# Reading the interface between a minibinder and a morphogenetic protein

The starting design was an 89-residue minibinder that set its three-stranded sheet against a morphogenetic protein from Gammaproteobacteria. Every structure and binding effect described here was computed, not measured.

Target, possibly one domain of the protein: MFAPFSLPSNPDQKTIIREATTAETLDFCDVMIDHEEALTTKFLNTVQDKASYTDCAKWTAQDRRLALFWYWIHTTEDTHVDLDYTCPHCQKTHNHQFDMRDLASDYQEMQGKAERDLKFNSRRLLVTPLKGHHMETLENMRLGLSVHKTDSSHYLRLKADICVQTLLFEISFTDDHEDDEGKRISSINNWVRELSETKFHELQEKVSALQDEMIHGLPSTIRDGKIMLKSPKHICPNTKDKEVTTELLLPFRDYMRIPRI

Starting binder: MSEKEKEYEETFKILEKKTEEYVEKFKKLKTKNKVVMFVMMISGSNGKTPKIMIFEADENSKEGKEFLKFLEEFREKYKDKYSLYNFDL

Here is the predicted structure of the unmutated complex.
Amino acid sequence: MFAPFSLPSNPDQKTIIREATTAETLDFCDVMIDHEEALTTKFLNTVQDKASYTDCAKWTAQDRRLALFWYWIHTTEDTHVDLDYTCPHCQKTHNHQFDMRDLASDYQEMQGKAERDLKFNSRRLLVTPLKGHHMETLENMRLGLSVHKTDSSHYLRLKADICVQTLLFEISFTDDHEDDEGKRISSINNWVRELSETKFHELQEKVSALQDEMIHGLPSTIRDGKIMLKSPKHICPNTKDKEVTTELLLPFRDYMRIPRI
Amino acid sequence: MSEKEKEYEETFKILEKKTEEYVEKFKKLKTKNKVVMFVMMISGSNGKTPKIMIFEADENSKEGKEFLKFLEEFREKYKDKYSLYNFDL
């Protein structure tokens, strides 16, 4: 059993994970290589301690990333990252090293509840972070993009569908008492599709701002659907100007690999 | 230095040399459309030192379109050994 950690979205929820067995890592090979979120669900649900078990498909995306990071730092012998980069400040190549464990010091706990109220177009909405099962669905949709040419109508439509679906997972009506998520999402979809284009973009902007207020977990960003970790800021070793810092992006999935035999 | 490390370093030198050629072309362009581009190469199986280049580029120029085509061809050629990432910052 590794040391307990709190979910970034809910500091009161203590989570305990362990190292996977060889037999379990063989089972992880049954998930297709491109289905990283589905594998994450299988992995984290397998390695959790039974006494504190919760379905990680219901965790926030950021909670799941922290759990993968926690596993990695406890199973990796050398957590230092060594990289070369061309410095934007002095134009010279630097070799830079830092300990990936230092990202834990920049981790953020959720401020308040993992939800925000929004009044929009005469409706009261609740805005919530994306969950693991939402990320699995969005990943499956994104995998469909590769079968279409990037300038085709099918590709452009699928990209738009992914954009709309993301918003549908982030909002709910506060007065909707339907227990089935699929029916709730269908109701929201009907309402969203009736919005003018201008109103749709206004809604996206307001939801995005509320998601920024709910920032939690590791210092990260999304680039082209890829999770990128942000390195600790450092000064240029050539100029040593303390007023100018550099922050590098590291691909999360290349470092935080789920074990497969 | 191992053979895999030598191959990685040599492959990056190809990317670096080509990138430097286009960076010089971008510097000569009189345009307001420049972005800061981030390009990274990393080993997929035995990740050694990630190689990162950060520079100004004009993606909409003839030179920018040629460079982006080169990056895509480079990514495809080495996809079994290395990952290539490129983004606007």

The binder's second strand paired with a target strand, P50 and I52 making backbone hydrogen bonds to target D84 and T86. From the binder's first strand, F38, M40 and I42 covered target L249, P251, D254 and Y255. On its third strand, Y85 hydrogen-bonded to target D254, and F87 lay against target R223 and M228. Each round was built on, and compared with, the best design so far, called the reference.

## The third strand

Round 1 tried S83Q+F87Y. Binder S83 had only grazed target D254, while F87 rested on target R223 and M228. The pair ranked far worse and was dropped. No reliable pose emerged, so the cause is uncertain. The added hydroxyl may have been awkward beside the target's methionine, but the glutamine could also have been responsible.

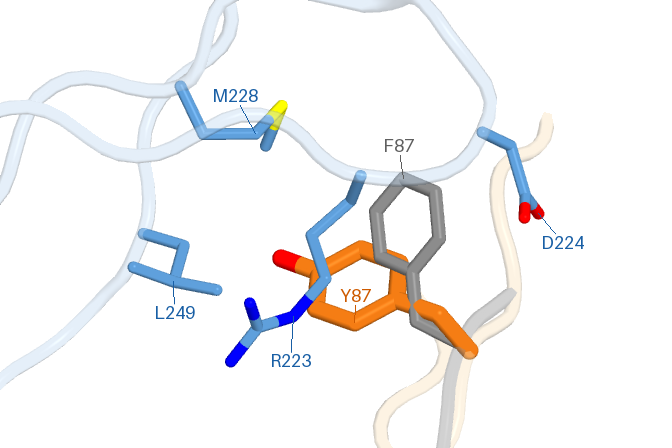
F87Y overlaid on the reference pose, with the old side chain gray, the new one orange, and target R223, D224, M228 and L249 blue. Throughout, dashed lines are the polar contacts of just the one model drawn; some don't hold up in repeat predictions, and the text doesn't count them.

Round 2 made F87N alone, replacing the same ring over target R223 and M228. This was predicted to weaken binding, and F87 stayed. The variant could not be placed with confidence, but a short polar amide is plausibly a poor partner for methionine and the hydrocarbon stem of arginine.

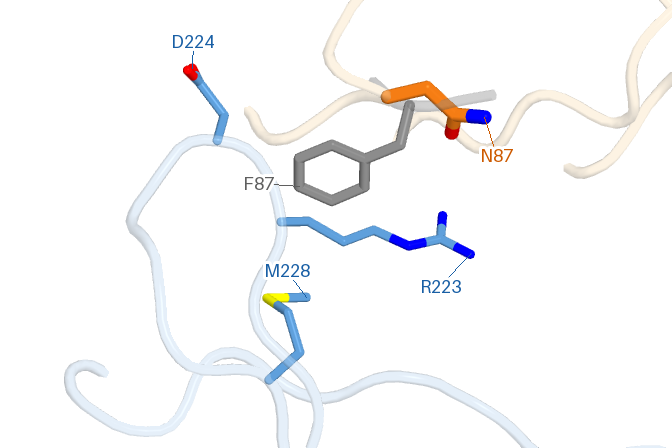
F87N beside target R223, D224 and M228.

## The loop and its flanking strands

Round 3 introduced G47P in the loop between the binder's first two strands, where the glycine had no lasting target contact. The edit was computed to be strongly favorable and entered the reference. P47 packed against target Y255 and hydrogen-bonded to it through the backbone. Binder K48 gained a backbone pairing with target D82, while binder M40 and P50 reached target L250 and V81, respectively. Proline restricts a backbone that glycine leaves flexible, so it probably held the loop in a shape that extended the strand pairing.

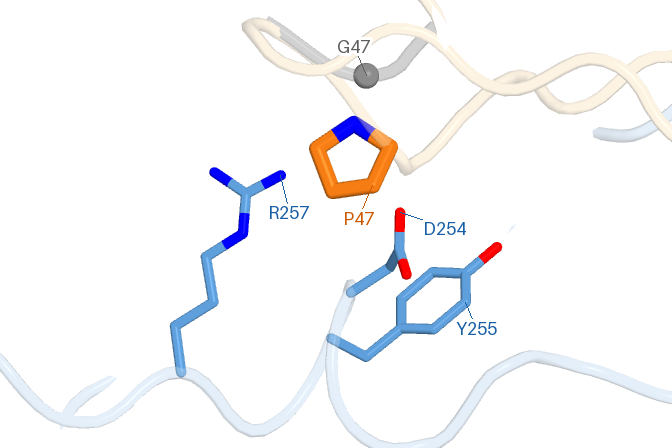
G47P near target D254, Y255 and R257.

Round 4 combined M40I+G44Y. Binder M40 had covered target L250 and P251, and the backbone of G44 bonded to target R257. The variant ranked about the same, leaving the reference unchanged. I40 kept only the target P251 contact, Y44 retained the backbone bond, and binder Y85 gained target M228. Another nonpolar side chain apparently sufficed at 40, and the bond at 44 did not require glycine.

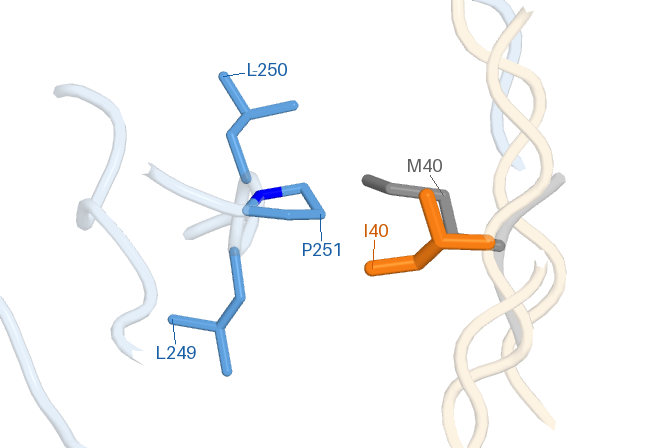
M40I with target L249, L250 and P251.

In round 5 the edits were I42V+I54K. Binder I42 had sat against target P251, D254 and Y255, while I54 touched target P88 and bonded through its backbone to target T86. Together they were predicted to destabilize the complex greatly, and neither was kept. There was no dependable pose to inspect. Valine may have left a gap, or lysine may have brought charge to a nonpolar contact.

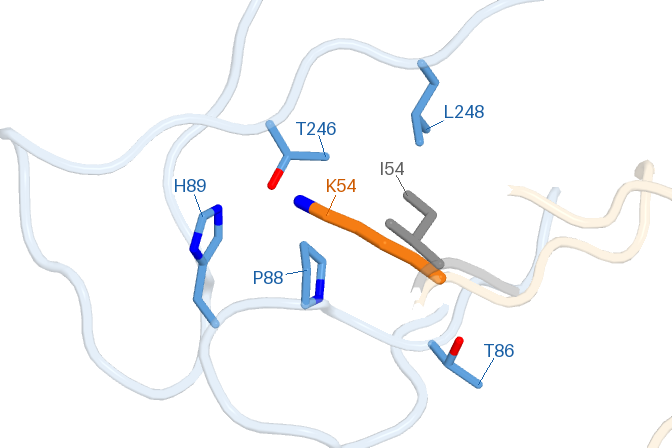
I54K superimposed on the reference pose, near target T86, P88 and L248.

## The paired strand and the sheet face

Round 6 tested V36L+P50A. Binder V36 had made no consistent contact, whereas P50 lay against target V81 and L83 and paired with the backbone of target D84. This design ranked better and became the reference. L36 just brushed target P88, and A50 made backbone bonds to both target D82 and D84, although binder M40 lost target L250. Alanine has the backbone NH that proline lacks, which probably improved the pairing, but neither edit was tested alone.

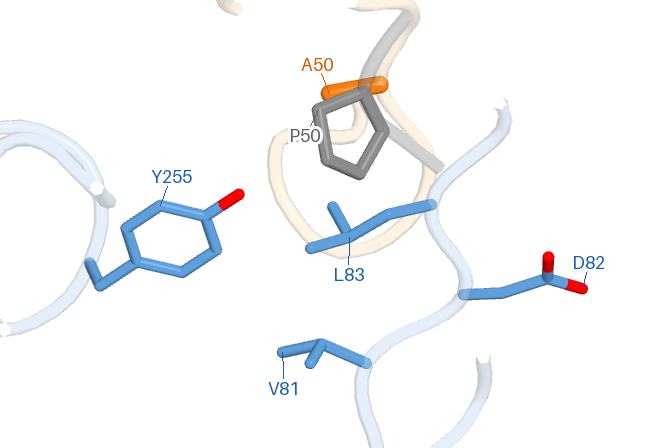
P50A alongside target V81, D82, L83 and Y255.

Round 7 brought A50F+F87L. Binder A50 had supplied those backbone bonds, and F87 now touched target R223, M228 and L249. The combination was computed to be highly unfavorable and was set aside. F50 reached target L83, P251 and Y255 but lost the bond to target D82, and binder P47 no longer packed against target Y255. L87 kept target R223 and M228. A bulky ring at 50 may have disturbed the pairing and the loop, outweighing the new packing, though the leucine could have contributed.

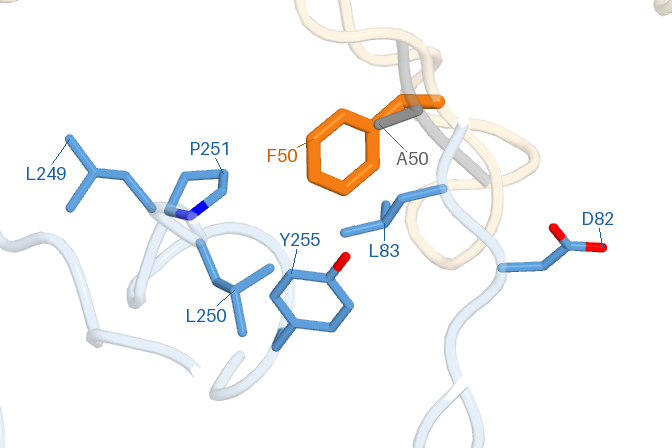
A50F among target D82, L83, P251 and Y255.

Round 8 changed two binder rings with F38D+F87W. Both had contacted target L249, and F87 also met target R223 and M228. Predicted binding weakened sharply, so the reference stood. With no trustworthy pose, the explanation is tentative: a carboxylate is costly to bury against leucine, and tryptophan may have been too large.

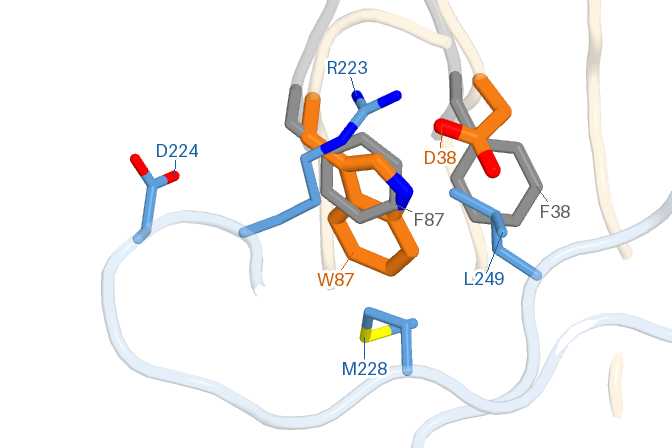
F38D+F87W with target R223, D224, M228 and L249.

Round 9 paired G44Q+I54L. Binder G44 had bonded through its backbone to target R257, and I54 leaned on target P88. The variant ranked much worse and was discarded. Its placement was uncertain, so contacts could not explain the result. Because tyrosine had been tolerated at 44, suspicion falls more on the loss of isoleucine at 54, whose beta-branched shape suits a strand.

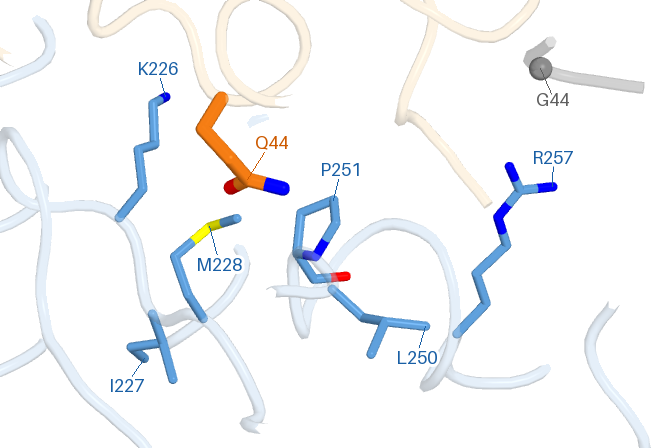
G44Q laid over the reference pose, with target K226, M228, P251 and R257.

Round 10 made K51G+L89V. Binder K51 had formed a salt bridge with target D84, and L89 lightly touched target R223 and L249. The edits were predicted to destabilize the complex and were not retained. G51 scarcely met target D84, V89 had no persistent contact, and binder A50 lost its bond to target D82. Glycine removed the charge pair and may also have loosened the strand.

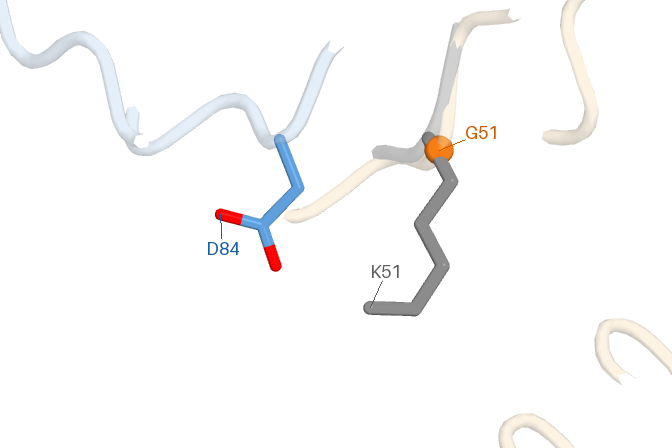
K51G opposite target D84.

Round 11 applied F38Q+F87V. Binder F38 had rested on target L249, and F87 on target R223, M228 and L249. The pair was predicted to strengthen binding and was carried forward. Q38 still packed against target L249 and added a hydrogen bond to its backbone, while V87 kept all of the ring's partners. Binder L36, M40 and L89 settled against target P88, L250 and L249, respectively, though binder I52 lost target L248. The new bond and a closer fit of the sheet are both plausible reasons, and the credit cannot be divided between the edits.

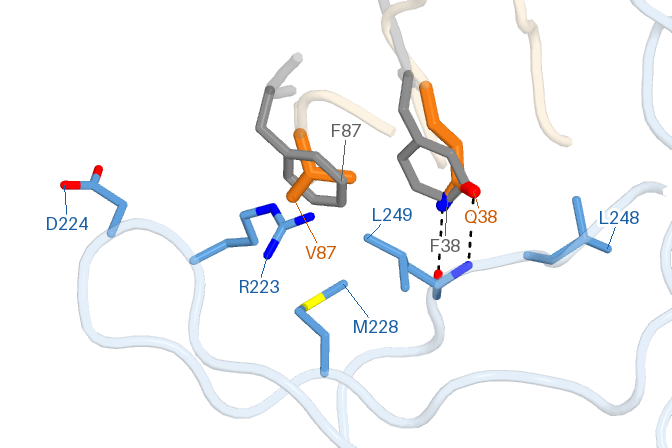
F38Q+F87V near target R223, M228, L248 and L249.

## The rim and the strand junction

Round 12 tried G44Y+D88Y. Both binder residues had used their backbones, G44 to bond with target R257 and D88 with target R223. The computed effect was essentially neutral, and the reference was retained. Both tyrosines preserved those bonds, although binder T49 lost its packing against target D82. Side-chain identity probably mattered little because the main chain made the contacts.

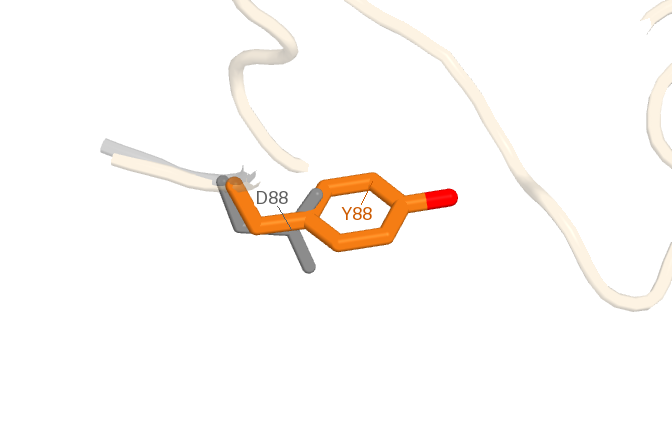
D88Y, with no target residue near enough to be drawn.

Round 13 examined K48Y+I52H. Binder K48 had bonded to the backbones of target D78 and D82. Binder I52 lay on target L83 and Y85 and paired with target D84 and T86. The design ranked far worse and was dropped. Y48 gained packing against target W72 and Y255 and a hydrogen bond to that tryptophan, but gave up target D78. H52 kept its packing partners but lost the backbone bond to target T86. The new aromatic contacts apparently could not offset the lost bonds and a more polar residue at 52.

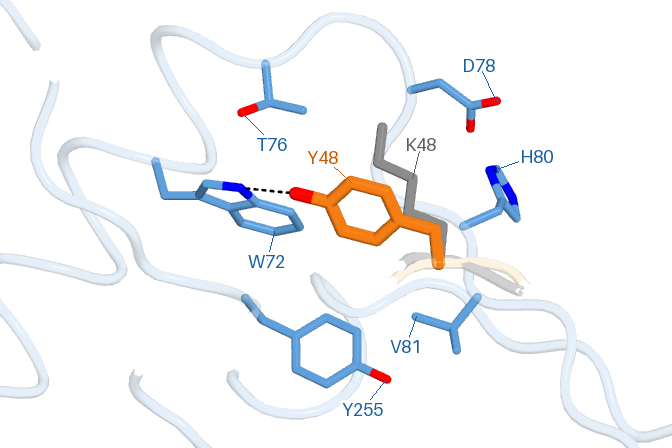
K48Y among target W72, D78, H80 and Y255.

## The patch around target P251

Round 14 introduced I42Y+M53G. Binder I42 had packed against target P251 and D254, while M53 only skimmed target T86. The edits were computed to be very unfavorable and were left behind. No clear binding geometry resulted. Tyrosine may have crowded the patch, and glycine may have made the pairing strand too flexible.

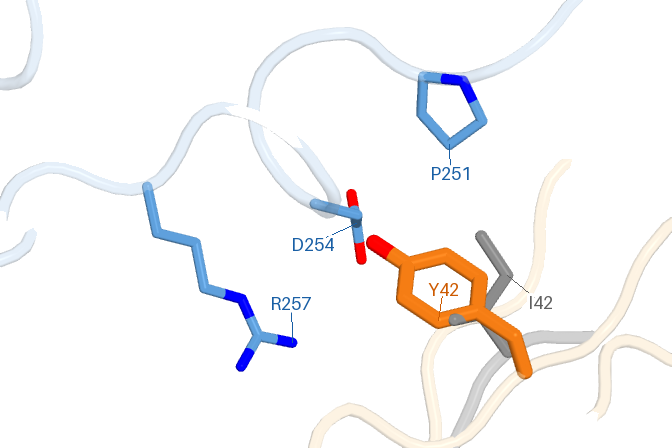
I42Y placed on the reference pose, beside target P251, D254 and R257.

Round 15 used Q38D+I42Y, altering the binder glutamine that bonded to target L249 and the isoleucine over target P251 and D254. Binding was predicted to weaken greatly, and the reference held. Again the pose was unresolved. Charged aspartate is shorter than glutamine and cannot donate a side-chain hydrogen bond. However, both D38 and Y42 had appeared in other poorly ranked pairs, so either could have been responsible.

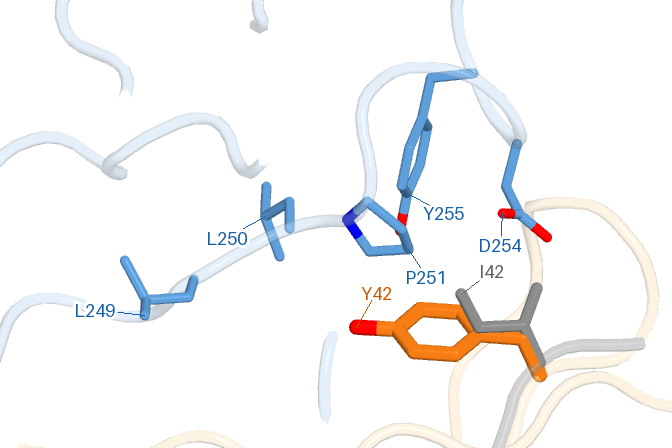
I42Y overlaid on the reference pose, with target L249, P251, D254 and Y255.

Round 16 tested M40E+Y85F. Binder M40 had covered target L250 and P251, while binder Y85 touched target P251 and hydrogen-bonded to target D254. The pair was predicted to destabilize the complex severely and was not adopted. E40 traded its packing for a hydrogen bond to target Y255, and binder P47 lost its own bond to that residue. F85 kept its packing and reached target K226, but had no hydroxyl to offer target D254. Charge on a nonpolar patch and the missing hydrogen bonds are likely causes.

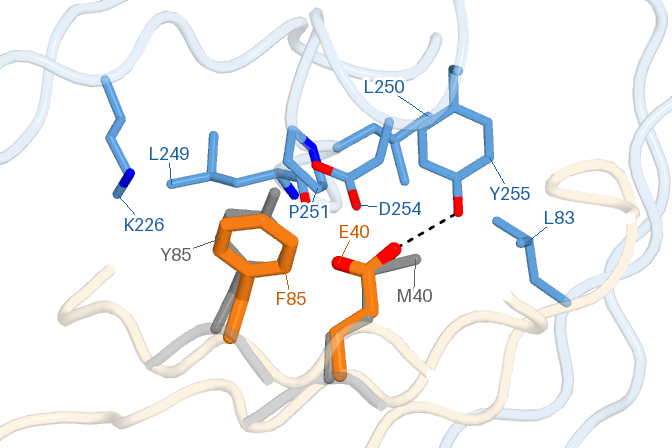
M40E+Y85F with target K226, L250, P251, D254 and Y255.

## The whole interface

The best design overall came from round 11. It carried V36L+F38Q+G47P+P50A+F87V, ranked far better than the start, and had a confidently predicted interface.

Its sequence: MSEKEKEYEETFKILEKKTEEYVEKFKKLKTKNKVLMQVMMISGSNPKTAKIMIFEADENSKEGKEFLKFLEEFREKYKDKYSLYNVDL

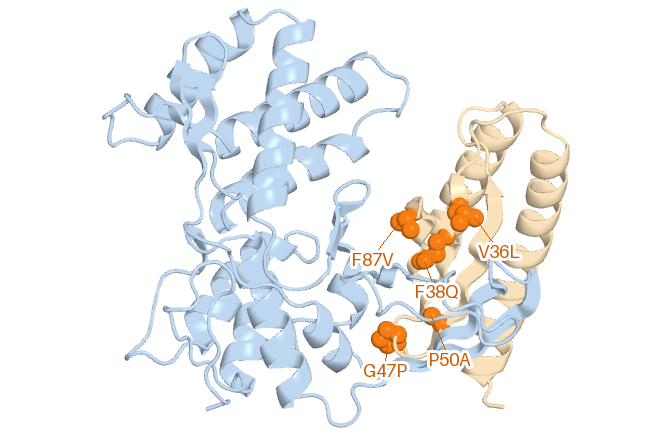
The final complex, with the target pale blue, the binder pale orange, and side chains that differ from the start as orange spheres.

The predictions favor a binder that pairs its backbone with target D82, D84 and T86, using positions 48, 50 and 52. Proline at binder 47, next to target Y255, was the only gain traced to a single edit. Along the binder's pairing strand, the preferred pattern is a small residue with a free NH at 50, lysine at 51 facing target D84, and isoleucines at 52 and 54.

Across the binder's sheet, the predictions favor moderately sized nonpolar residues at 40 and 42 over target P251, and tyrosine at 85 bonding to target D254. They also favor glutamine at 38, reaching the backbone of target L249, together with valine at 87 against target R223 and M228. Binder positions 44 and 88 acted through their backbones and tolerated tyrosine.

Judging mostly from paired edits, the predictions disfavor acids at binder 38 or 40, large rings at 42 or 50, polar side chains at 52, 54 or 87, and glycine within the pairing strand.